Side-chain replacements in a nanobody against alpha-tubulin

The target, tubulin alpha chain from Protostomia (possibly a single domain of it): MRECISVHIGQAGVQIGNACWELYCLEHGIQPDGQMPSDKTLGGGDDSFNTFFSETGAGKHVPRAVFVDLEPTVVDEVRTGTYRRLFHPEQLITGKEDAANNYARGHYTIGKELVDVVLDRVRKLADQCTGLQGFLIFHSFGGGTGSGFTSLLMERLSVDYGKKSKLEFSIYPAPQVTATVTSNT

The starting binder, a 122-residue nanobody: QVQLVESGGGSAQPGGSLRLSCAVSGSTSGVFSMGWFRQAPGKQRELVARIFIFGGFTNYADSVKGRFTISRDNGWNTVYLQSNSLKPEDSAVYYCNVIVISLRRVSLEAYWGQGTQVTVSS

The two are predicted to dock like this:
């Protein structure tokens, strides 16, 4: 079995994530609550949806994904949107936005704590995989507070999952999207 | 803009084979996946097969699994659908599809070809 874990980071990563998971659901006949009426066998077979979705004992198809942002606004839209019941709440991870004179330091401090939370959730998703292929990473490229978080996360994933492939979609406010494949083989 | 041109459609006997091709040109930066859809008269367009840039993962409709194979060239300039063991119910207009991550909208954008007819005699 070949599974893929997606990580959607920041505003751009989360917005792309919303589109990706809507596409996957539509193509596999998975409803916004995670039910798939055409799936007659729980956890059965070599179904292609298992690349992107796990199944619960109750037949819910749960995205192999984590959504994360240093502040809650964009991820809260997922929590309240059409697909709010598709995800387990632990897949939707946000930092707190504190009003502080040390804006940059607060963001980096929150970012380090948040990376540990993200890695813990990624480990739980990986433990559900029988043949994890690797990771899709969607994030904004360039300056701002999220760059340090993304770099730290990528380094930690390389340490923890060294031989697994990573494909990075780096979205920058300029008109370029960069796809990068990284593997420690 | 991505431009898609299908070829290889036509008539086949039951049990026969056809190979569909889709030439992909234009700005291909940000391609996420390529695929084939089909639409029979009076029916909704349905996915046949998709291949993702990452890892070459594929998704097939249940009705074509084991009979159809999606592939691409090394440069992602052409996507193919090898259609074996054809059945009359495979008769449809087949459309090439490319999904691109849009730089301007931060979204997925779909591009479609003109379609090519596949007819399998009953």
């Amino acid at each position: 079995m070949r599974e893929c874990i997606s990580v959607h980071i920041g505003q751009a990563g989360v917005q792309i994530g919303n589109a990706c998971w809507e596409l996957y659901c539509l193509e596999h006949g998975i409803q916004p609550d995670g039910q798939m009426p055409s799936d007659k066998t729980l956890g059965g077979g070599d179904d292609s949806f298992n690349t992107f979705f796990s199944e619960t004992g109750a037949g819910k198809h749960v995205p192999r994904a984590v959504f994360v942002d240093l502040e809650p606004t964009v991820v809260d839209e997922v929590r309240t949107g059409t697909y709010r019941r598709l995800f387990h709440p632990e897949q939707l991870i946000t930092g707190k936005e504190d009003a502080a004179n040390n804006y940059a330091r607060g963001h980096y401090t929150i970012g380090k704590e948040l990376v540990d939370v993200v890695l813990d959730r990624v480990r739980k998703l990986a433990d559900q995989c029988t043949g994890l292929q690797g990771f899709l990473i969607f994030h904004s490229f360039g300056g701002g507070t999220g760059s340090g978080f993304t770099s730290l996360l990528m380094e930690r994933l390389s340490v923890d999952y060294g031989k697994k492939s990573k494909l990075e979609f780096s979205i920058y406010p300029a008109p370029q999207v960069t796809a990068t494949v990284t593997s420690n083989t | 803009q991505v431009q898609l041109v299908e070829s290889g459609g036509g008539s086949a006997q039951p049990g026969g084979s056809l190979r569909l091709s889709c030439a992909v040109s234009g700005s291909t930066s940000g391609v996420f996946s390529m695929g084939w859809f089909r639409q029979a008269p009076g029916k909704q367009r349905e996915l046949v097969a998709r291949i993702f840039i990452f890892g070459g993962f594929t998704n097939y409709a249940d009705s074509v699994k084991g009979r159809f194979t999606i592939s691409r060239d090394n440069g992602w300039n052409t996507v193919y659908l090898q259609s074996n063991s054809l059945k009359p119910e495979d008769s449809a207009v087949y459309y090439c599809n490319v999904i691109v991550i849009s730089l301007r909208r931060v979204s997925l954008e779909a591009y479609w070809g003109q379609g090519t007819q596949v007819t399998v005699s009953s």

The site spanned the target's helical residues from Q11 to H28 and S48 to F52, strand residues including C4, L136, F138, L167 and F169, and the segment P175 to V177. Residues are numbered sequentially along each chain, not by an antibody scheme. All structures and binding effects described here were computed, and none was measured.

In the starting nanobody, F32 of CDR1 lay against target C20, Y24, F138 and F169. From CDR2, F52, F54 and F57 made aromatic contacts, R50 formed a salt bridge with target E27, and N59 hydrogen-bonded to target S48. CDR3 contributed the aliphatic I101, L103, V106 and L108. A script chose the replacements, and each design was compared with its parent, the best design up to that point.

1. Replacing F with L at position 52 and L with R at position 108 made the modelled interaction much weaker. No reliable pose emerged. In the parent, binder F52 had rested on target Y24 and F52, and L108 on target A19, C20 and L23. Losing an aromatic ring and placing a charge on a nonpolar helix face were both plausible costs.

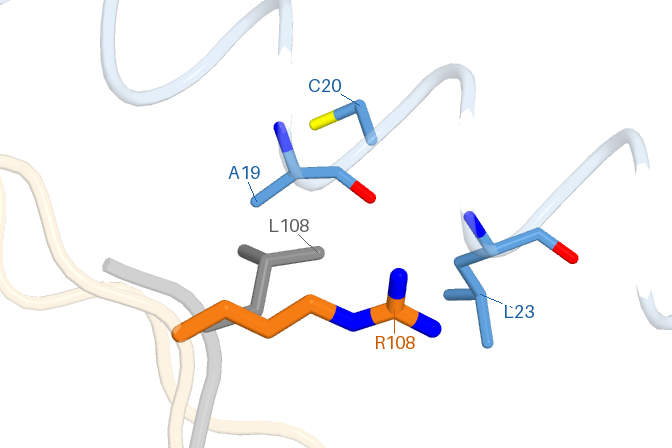
L to R at position 108, overlaid on the parent's pose near target A19, C20 and L23, with the old side chain gray, the new one orange and target residues blue. In every panel, a dashed line is a polar contact in that particular model; the text follows the consensus of the predictions, so the two can differ.

2. With S to D at position 29 and G to L at position 55, the modelled interaction got stronger. D29 gave up the serine's hydrogen bond to the backbone of target V177 and only grazed Q176 and V177. L55 reached target Q133 and S165, where glycine had made no steady contact. The added surface may have helped, although neither replacement was tested alone. This design became the parent.

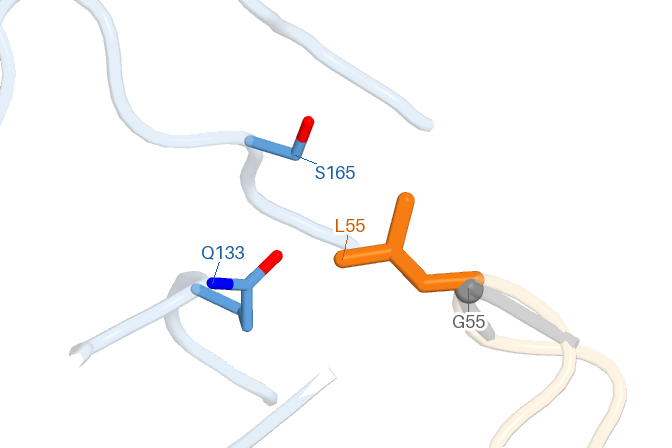
G to L at position 55, with target Q133 and S165.

3. N to T at position 59, together with V to W at position 106, greatly weakened the modelled interaction. T59 stayed against target H28 and S48 but lacked the hydrogen bond to S48. W106 kept target A12 and Q15 and traded I16 for I171. Binder F32 also lost target F169, and F54 lost G134 and F135, suggesting that the nanobody had shifted on the strands.

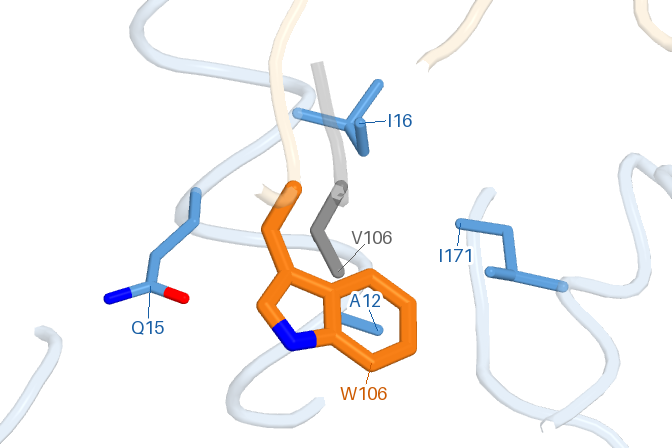
V to W at position 106, with target A12, Q15, I16 and I171.

4. The next design carried F to Y at position 54 and N to Y at position 59, and its modelled interaction was far weaker. It had no dependable pose. F54 had occupied a largely nonpolar pocket formed by target C4, G134 to L136 and S165 to L167, where a hydroxyl might lack room or a partner. Y59 also removed the amide that bonded to target S48.

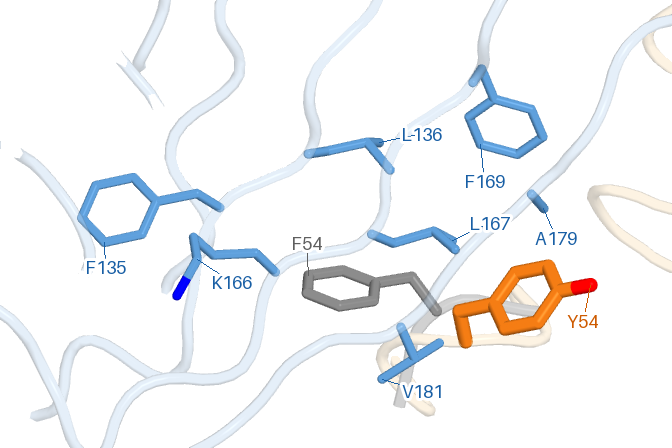
F to Y at position 54, overlaid on the parent's pose near target F135, L136, K166 and L167.

5. F to L at position 32 and G to F at position 56 left the modelled interaction much weaker. F32 had touched target C20, Y24, L136, F138 and F169, whereas L32 kept only F169. F56 merely brushed target Q133. Binder L55 gained target L136, but F54 lost C4, G134 and F135, so the new ring at 56 may have disturbed the CDR2 loop.

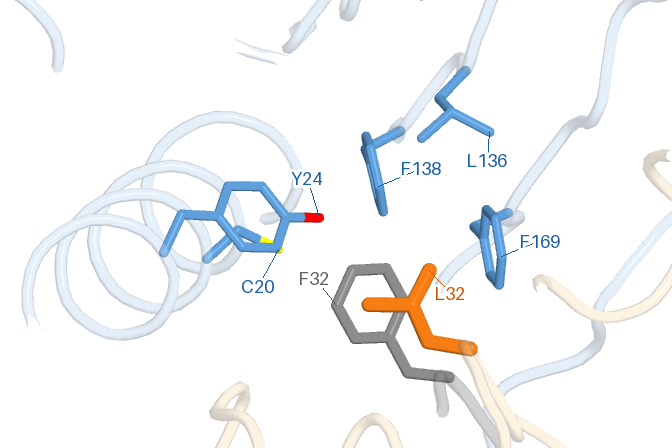
F to L at position 32, with target C20, Y24, L136, F138 and F169.

6. When D was changed to T at position 29 and F to T at position 32, the modelled interaction weakened sharply. The nanobody could not be placed with confidence. D29 had hardly touched the target, so the likelier cause was the small, polar T32 facing the hydrophobic patch around target F138 and F169.

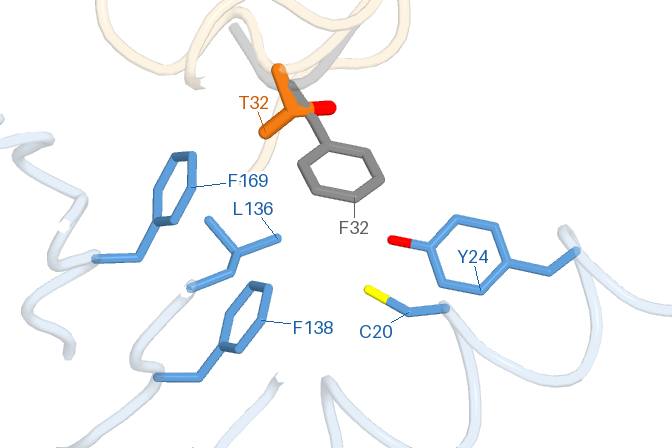
F to T at position 32, overlaid on the parent's pose near target C20, Y24, F138 and F169.

7. Combining F to L at position 54 with S to N at position 107 gave a far weaker modelled interaction. The pose was again uncertain. S107 had only skimmed target I16, while F54 had been set among the strands. Leucine kept the nonpolar character but probably could not fill the space of a flat ring.

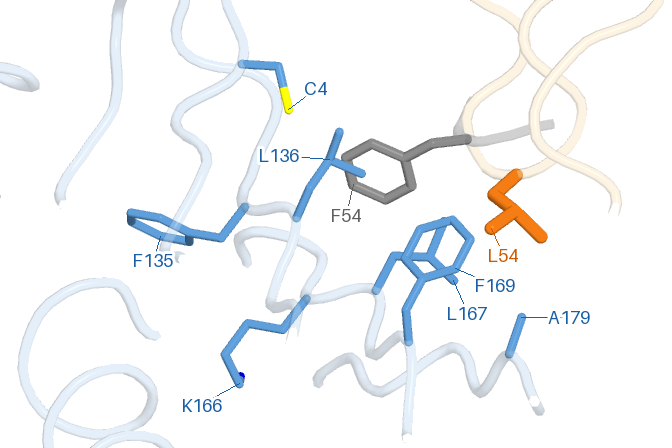
F to L at position 54, with target C4, F135, L136 and L167.

8. F to T at position 52 and G to P at position 56 also weakened the modelled interaction greatly. No trustworthy pose was found. Threonine offered no ring to target Y24 and F52. G56 had made no steady contact, but proline restricts the backbone and may have distorted the loop carrying binder F54.

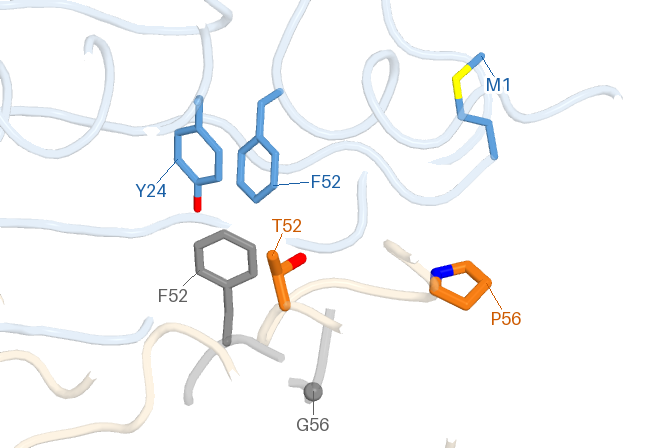
F to T at position 52 and G to P at position 56, with target M1, Y24 and F52.

9. F to L at position 32, paired with V to Y at position 106, strengthened the modelled interaction. L32 retained target F138 and F169 but lost C20, Y24 and L136. Y106 kept target A12 and Q15, added Q11 and I171, and replaced valine's packing on I16 with a backbone-to-backbone hydrogen bond. A ring with a polar tip plausibly suited this glutamine-flanked surface. Leucine was evidently tolerated at 32, which cast suspicion on F56 in design 5. Both replacements passed into the new parent.

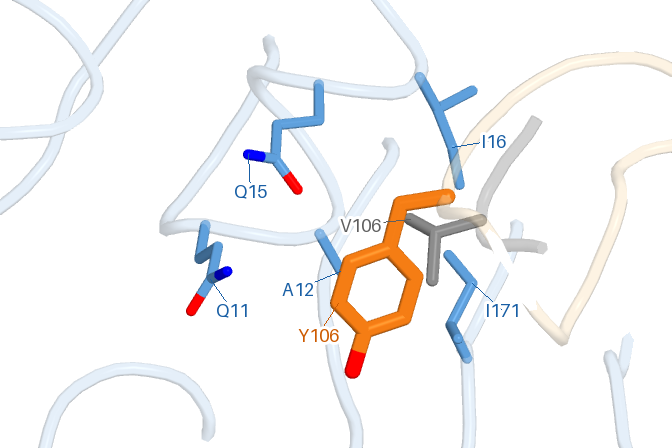
V to Y at position 106, with target Q11, A12, Q15, I16 and I171.

10. After F to I at position 54 and N to F at position 59, the modelled interaction was much weaker. There was no reliable pose to inspect. Branched isoleucine probably fitted the pocket at target L136 and L167 poorly, and F59 had no side-chain group to hydrogen-bond with target S48.

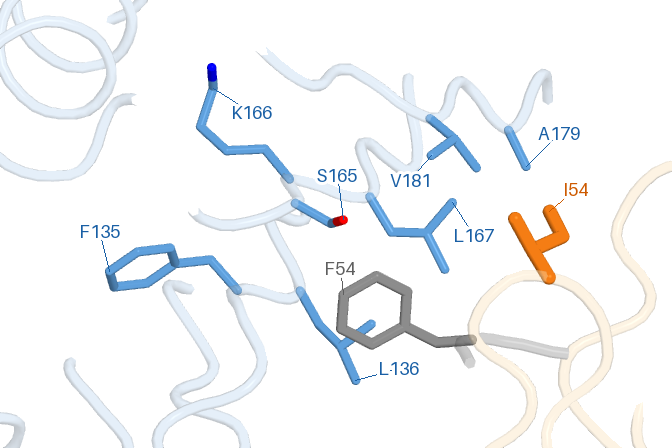
F to I at position 54, with target F135, L136, S165 and L167.

11. L to Q at position 32 and S to Y at position 107 made the modelled interaction weaker. Q32 formed a hydrogen bond to target Y24 but no longer packed against F138 and F169. Y107, like the serine, only grazed target I16 and A19, and binder Y106 lost its backbone bond to I16. The new polar contact apparently did not repay these losses.

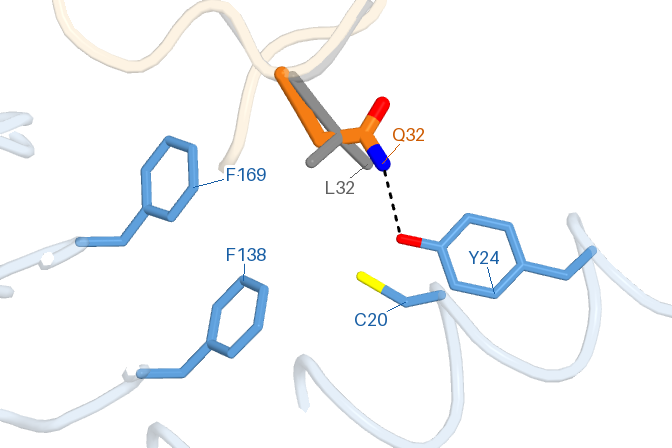
L to Q at position 32, with target C20, Y24, F138 and F169.

12. This design combined F to L at position 54 with L to W at position 103, and the modelled interaction became far weaker. L54 kept only target L167 from the pocket and moved toward A179 and V181. W103 touched target A174 and P175 but lost leucine's contacts with I171, Q176 and V177. Binder L47 and R50 stopped packing on target E27, and L55 exchanged Q133 for L167. Although Y106 gained packing on target I16, the overall pattern suggested a displaced nanobody.

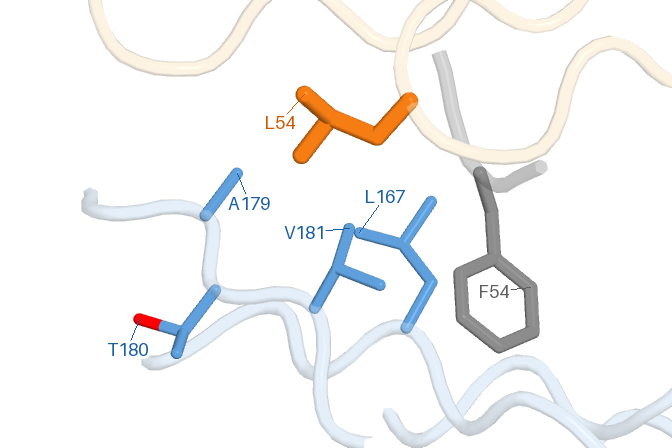
F to L at position 54, with the parent overlaid on the new pose near target L167, A179, T180 and V181.

13. Changing R to M at position 50 and Y to F at position 106 weakened the modelled interaction severely. The pose could not be trusted. Methionine could not preserve the salt bridge to target E27, and phenylalanine removed the hydroxyl from the ring lying by target Q11 and Q15. The lost charge seemed the larger change, but the effects were not separated.

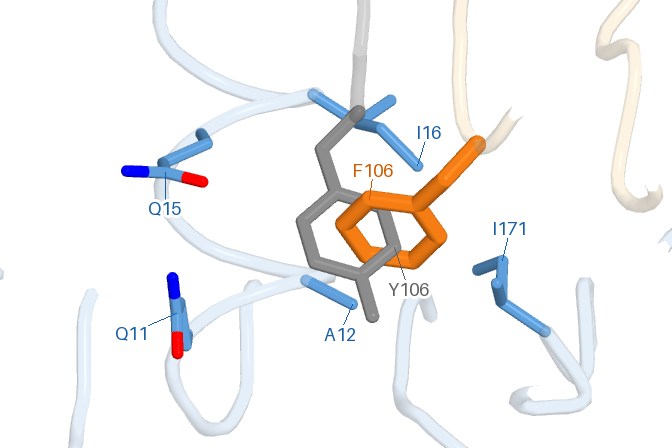
Y to F at position 106, overlaid on the parent's pose near target Q11, A12, Q15 and I171.

14. F to V at position 52 and Y to T at position 106 produced a much weaker modelled interaction. No convincing pose resulted. Both replacements put a short, branched side chain in place of a ring, probably leaving gaps at target Y24 and F52 and between target Q11 and I171.

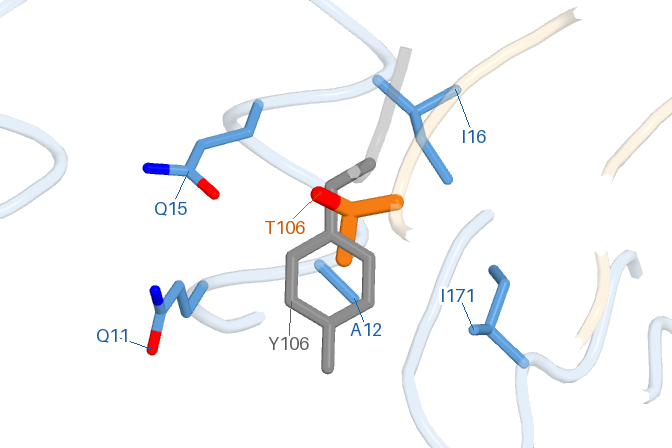
Y to T at position 106, overlaid on the parent's pose near target Q11, A12, Q15 and I171.

15. With R to H at position 50 and L to Y at position 108, the modelled interaction was again far weaker. Its geometry was uncertain. Histidine, shorter and mostly neutral, was an unlikely substitute in the salt bridge with target E27. Tyrosine may also have crowded target A19, C20 and L23, where leucine had fitted.

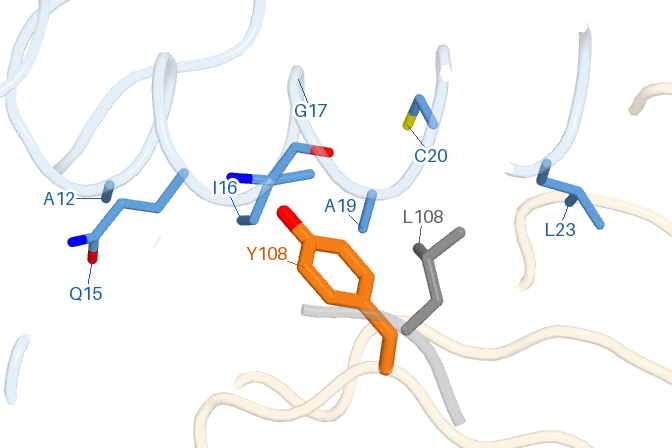
L to Y at position 108, overlaid on the parent's pose near target I16, A19, C20 and L23.

16. F to Y at position 52 and L to V at position 103 made the modelled interaction stronger. Y52 still lay on target Y24 and F52, and V103 still met target I171 and P175 to V177, so the contacts did not explain the gain. Unlike the earlier replacements at 52, tyrosine preserved the aromatic ring. This design became the parent.

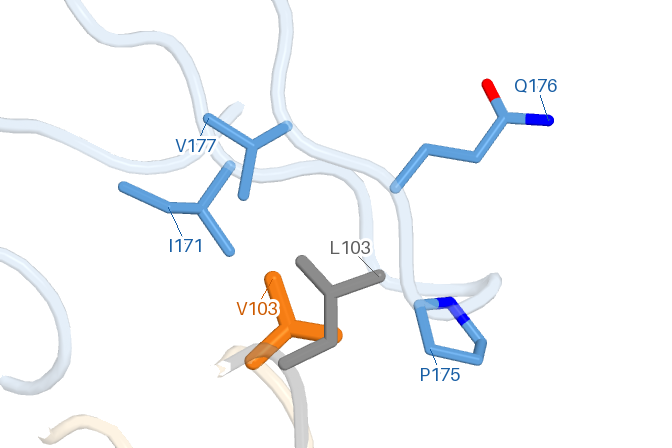
L to V at position 103, with target I171, P175, Q176 and V177.

17. Returning L to F at position 32 and L to G at position 55 left the modelled interaction essentially unchanged. Where L32 had touched just target F169 in this parent, F32 added C20, Y24 and F138. G55 lost target S165 and barely reached Q133. Binder F54 exchanged target K166 for Q133, N59 gained a hydrogen bond to the backbone of target E27, and I99 lost target L23. Gains and losses may have cancelled, and the parent was kept.

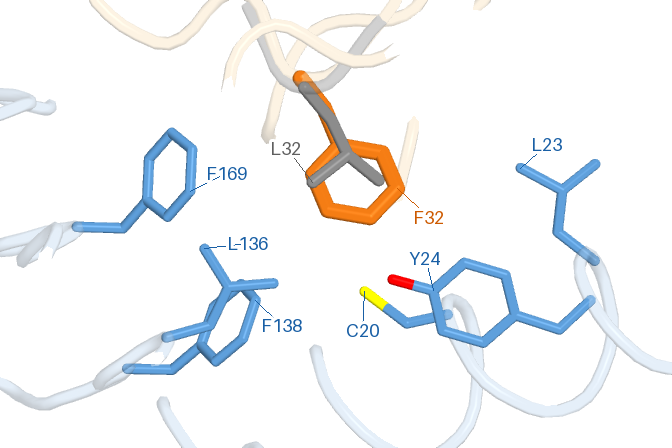
L to F at position 32, with target C20, Y24, F138 and F169.

18. F to Y at both positions 54 and 57 gave a much weaker modelled interaction. Y54 kept only target L167 from the pocket, consistent with a hydroxyl being unwelcome there. Y57 retained target R2 and T51 and hydrogen-bonded to the R2 backbone, but lost C4 and Q133. Binder L55 lost target S165, while N59 gained a bond to the backbone of target E27. The new hydrogen bonds apparently could not compensate for the lost packing.

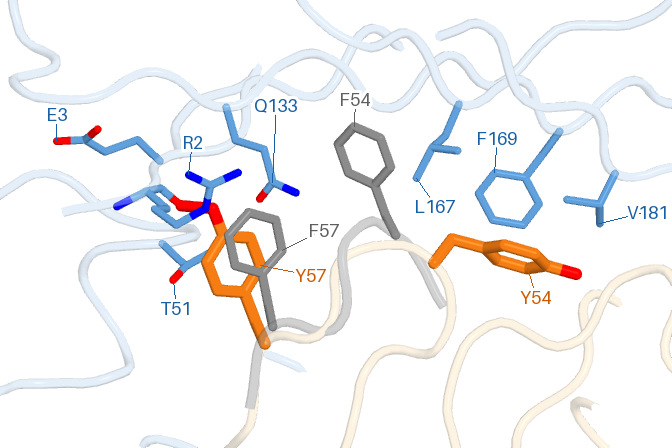
F to Y at positions 54 and 57, with target R2, T51, Q133 and L167.

The best design overall was design 16: QVQLVESGGGSAQPGGSLRLSCAVSGSTDGVLSMGWFRQAPGKQRELVARIYIFLGFTNYADSVKGRFTISRDNGWNTVYLQSNSLKPEDSAVYYCNVIVISVRRYSLEAYWGQGTQVTVSS

It differed from the starting nanobody by D29, L32, Y52, L55, V103 and Y106. Its modelled interaction was far stronger than the start's, and its interface was predicted with confidence.

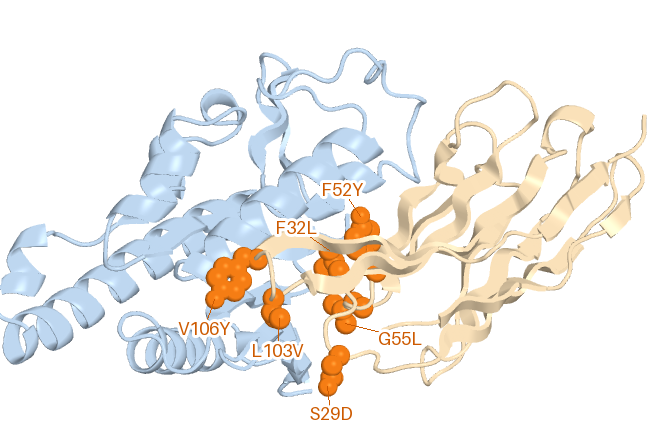
The whole final complex, with the target pale blue, the binder pale orange and the side chains that differ from the start as orange spheres.

Because replacements always came in pairs, preferences at single positions remain inferences. The predictions most consistently favored keeping F at binder position 54, in the pocket around target C4, L136 and L167, since every design with Y, L or I there fared far worse. They also favored an aromatic Y or F at 52 against target Y24 and F52, and a hydrophobic L or F at 32 against target F169. The polar anchors to keep were R50 with target E27 and N59 with target S48. L55 and F57 bordered the pocket, though glycine at 55 served about as well when paired with F32.

In CDR3, the predictions favored Y at 106 beside target Q11 and Q15, a modest aliphatic side chain such as V at 103 against target P175 to V177, and L at 108 on target A19, C20 and L23. Binder L47, I99 and I101 also made contacts but were never varied. The changes they disfavored were polar residues at 32, nonaromatic residues at 52, F or P in place of G56, tryptophan at 103 or 106, R or Y at 108, and hydrogen bonds gained at the expense of hydrophobic packing.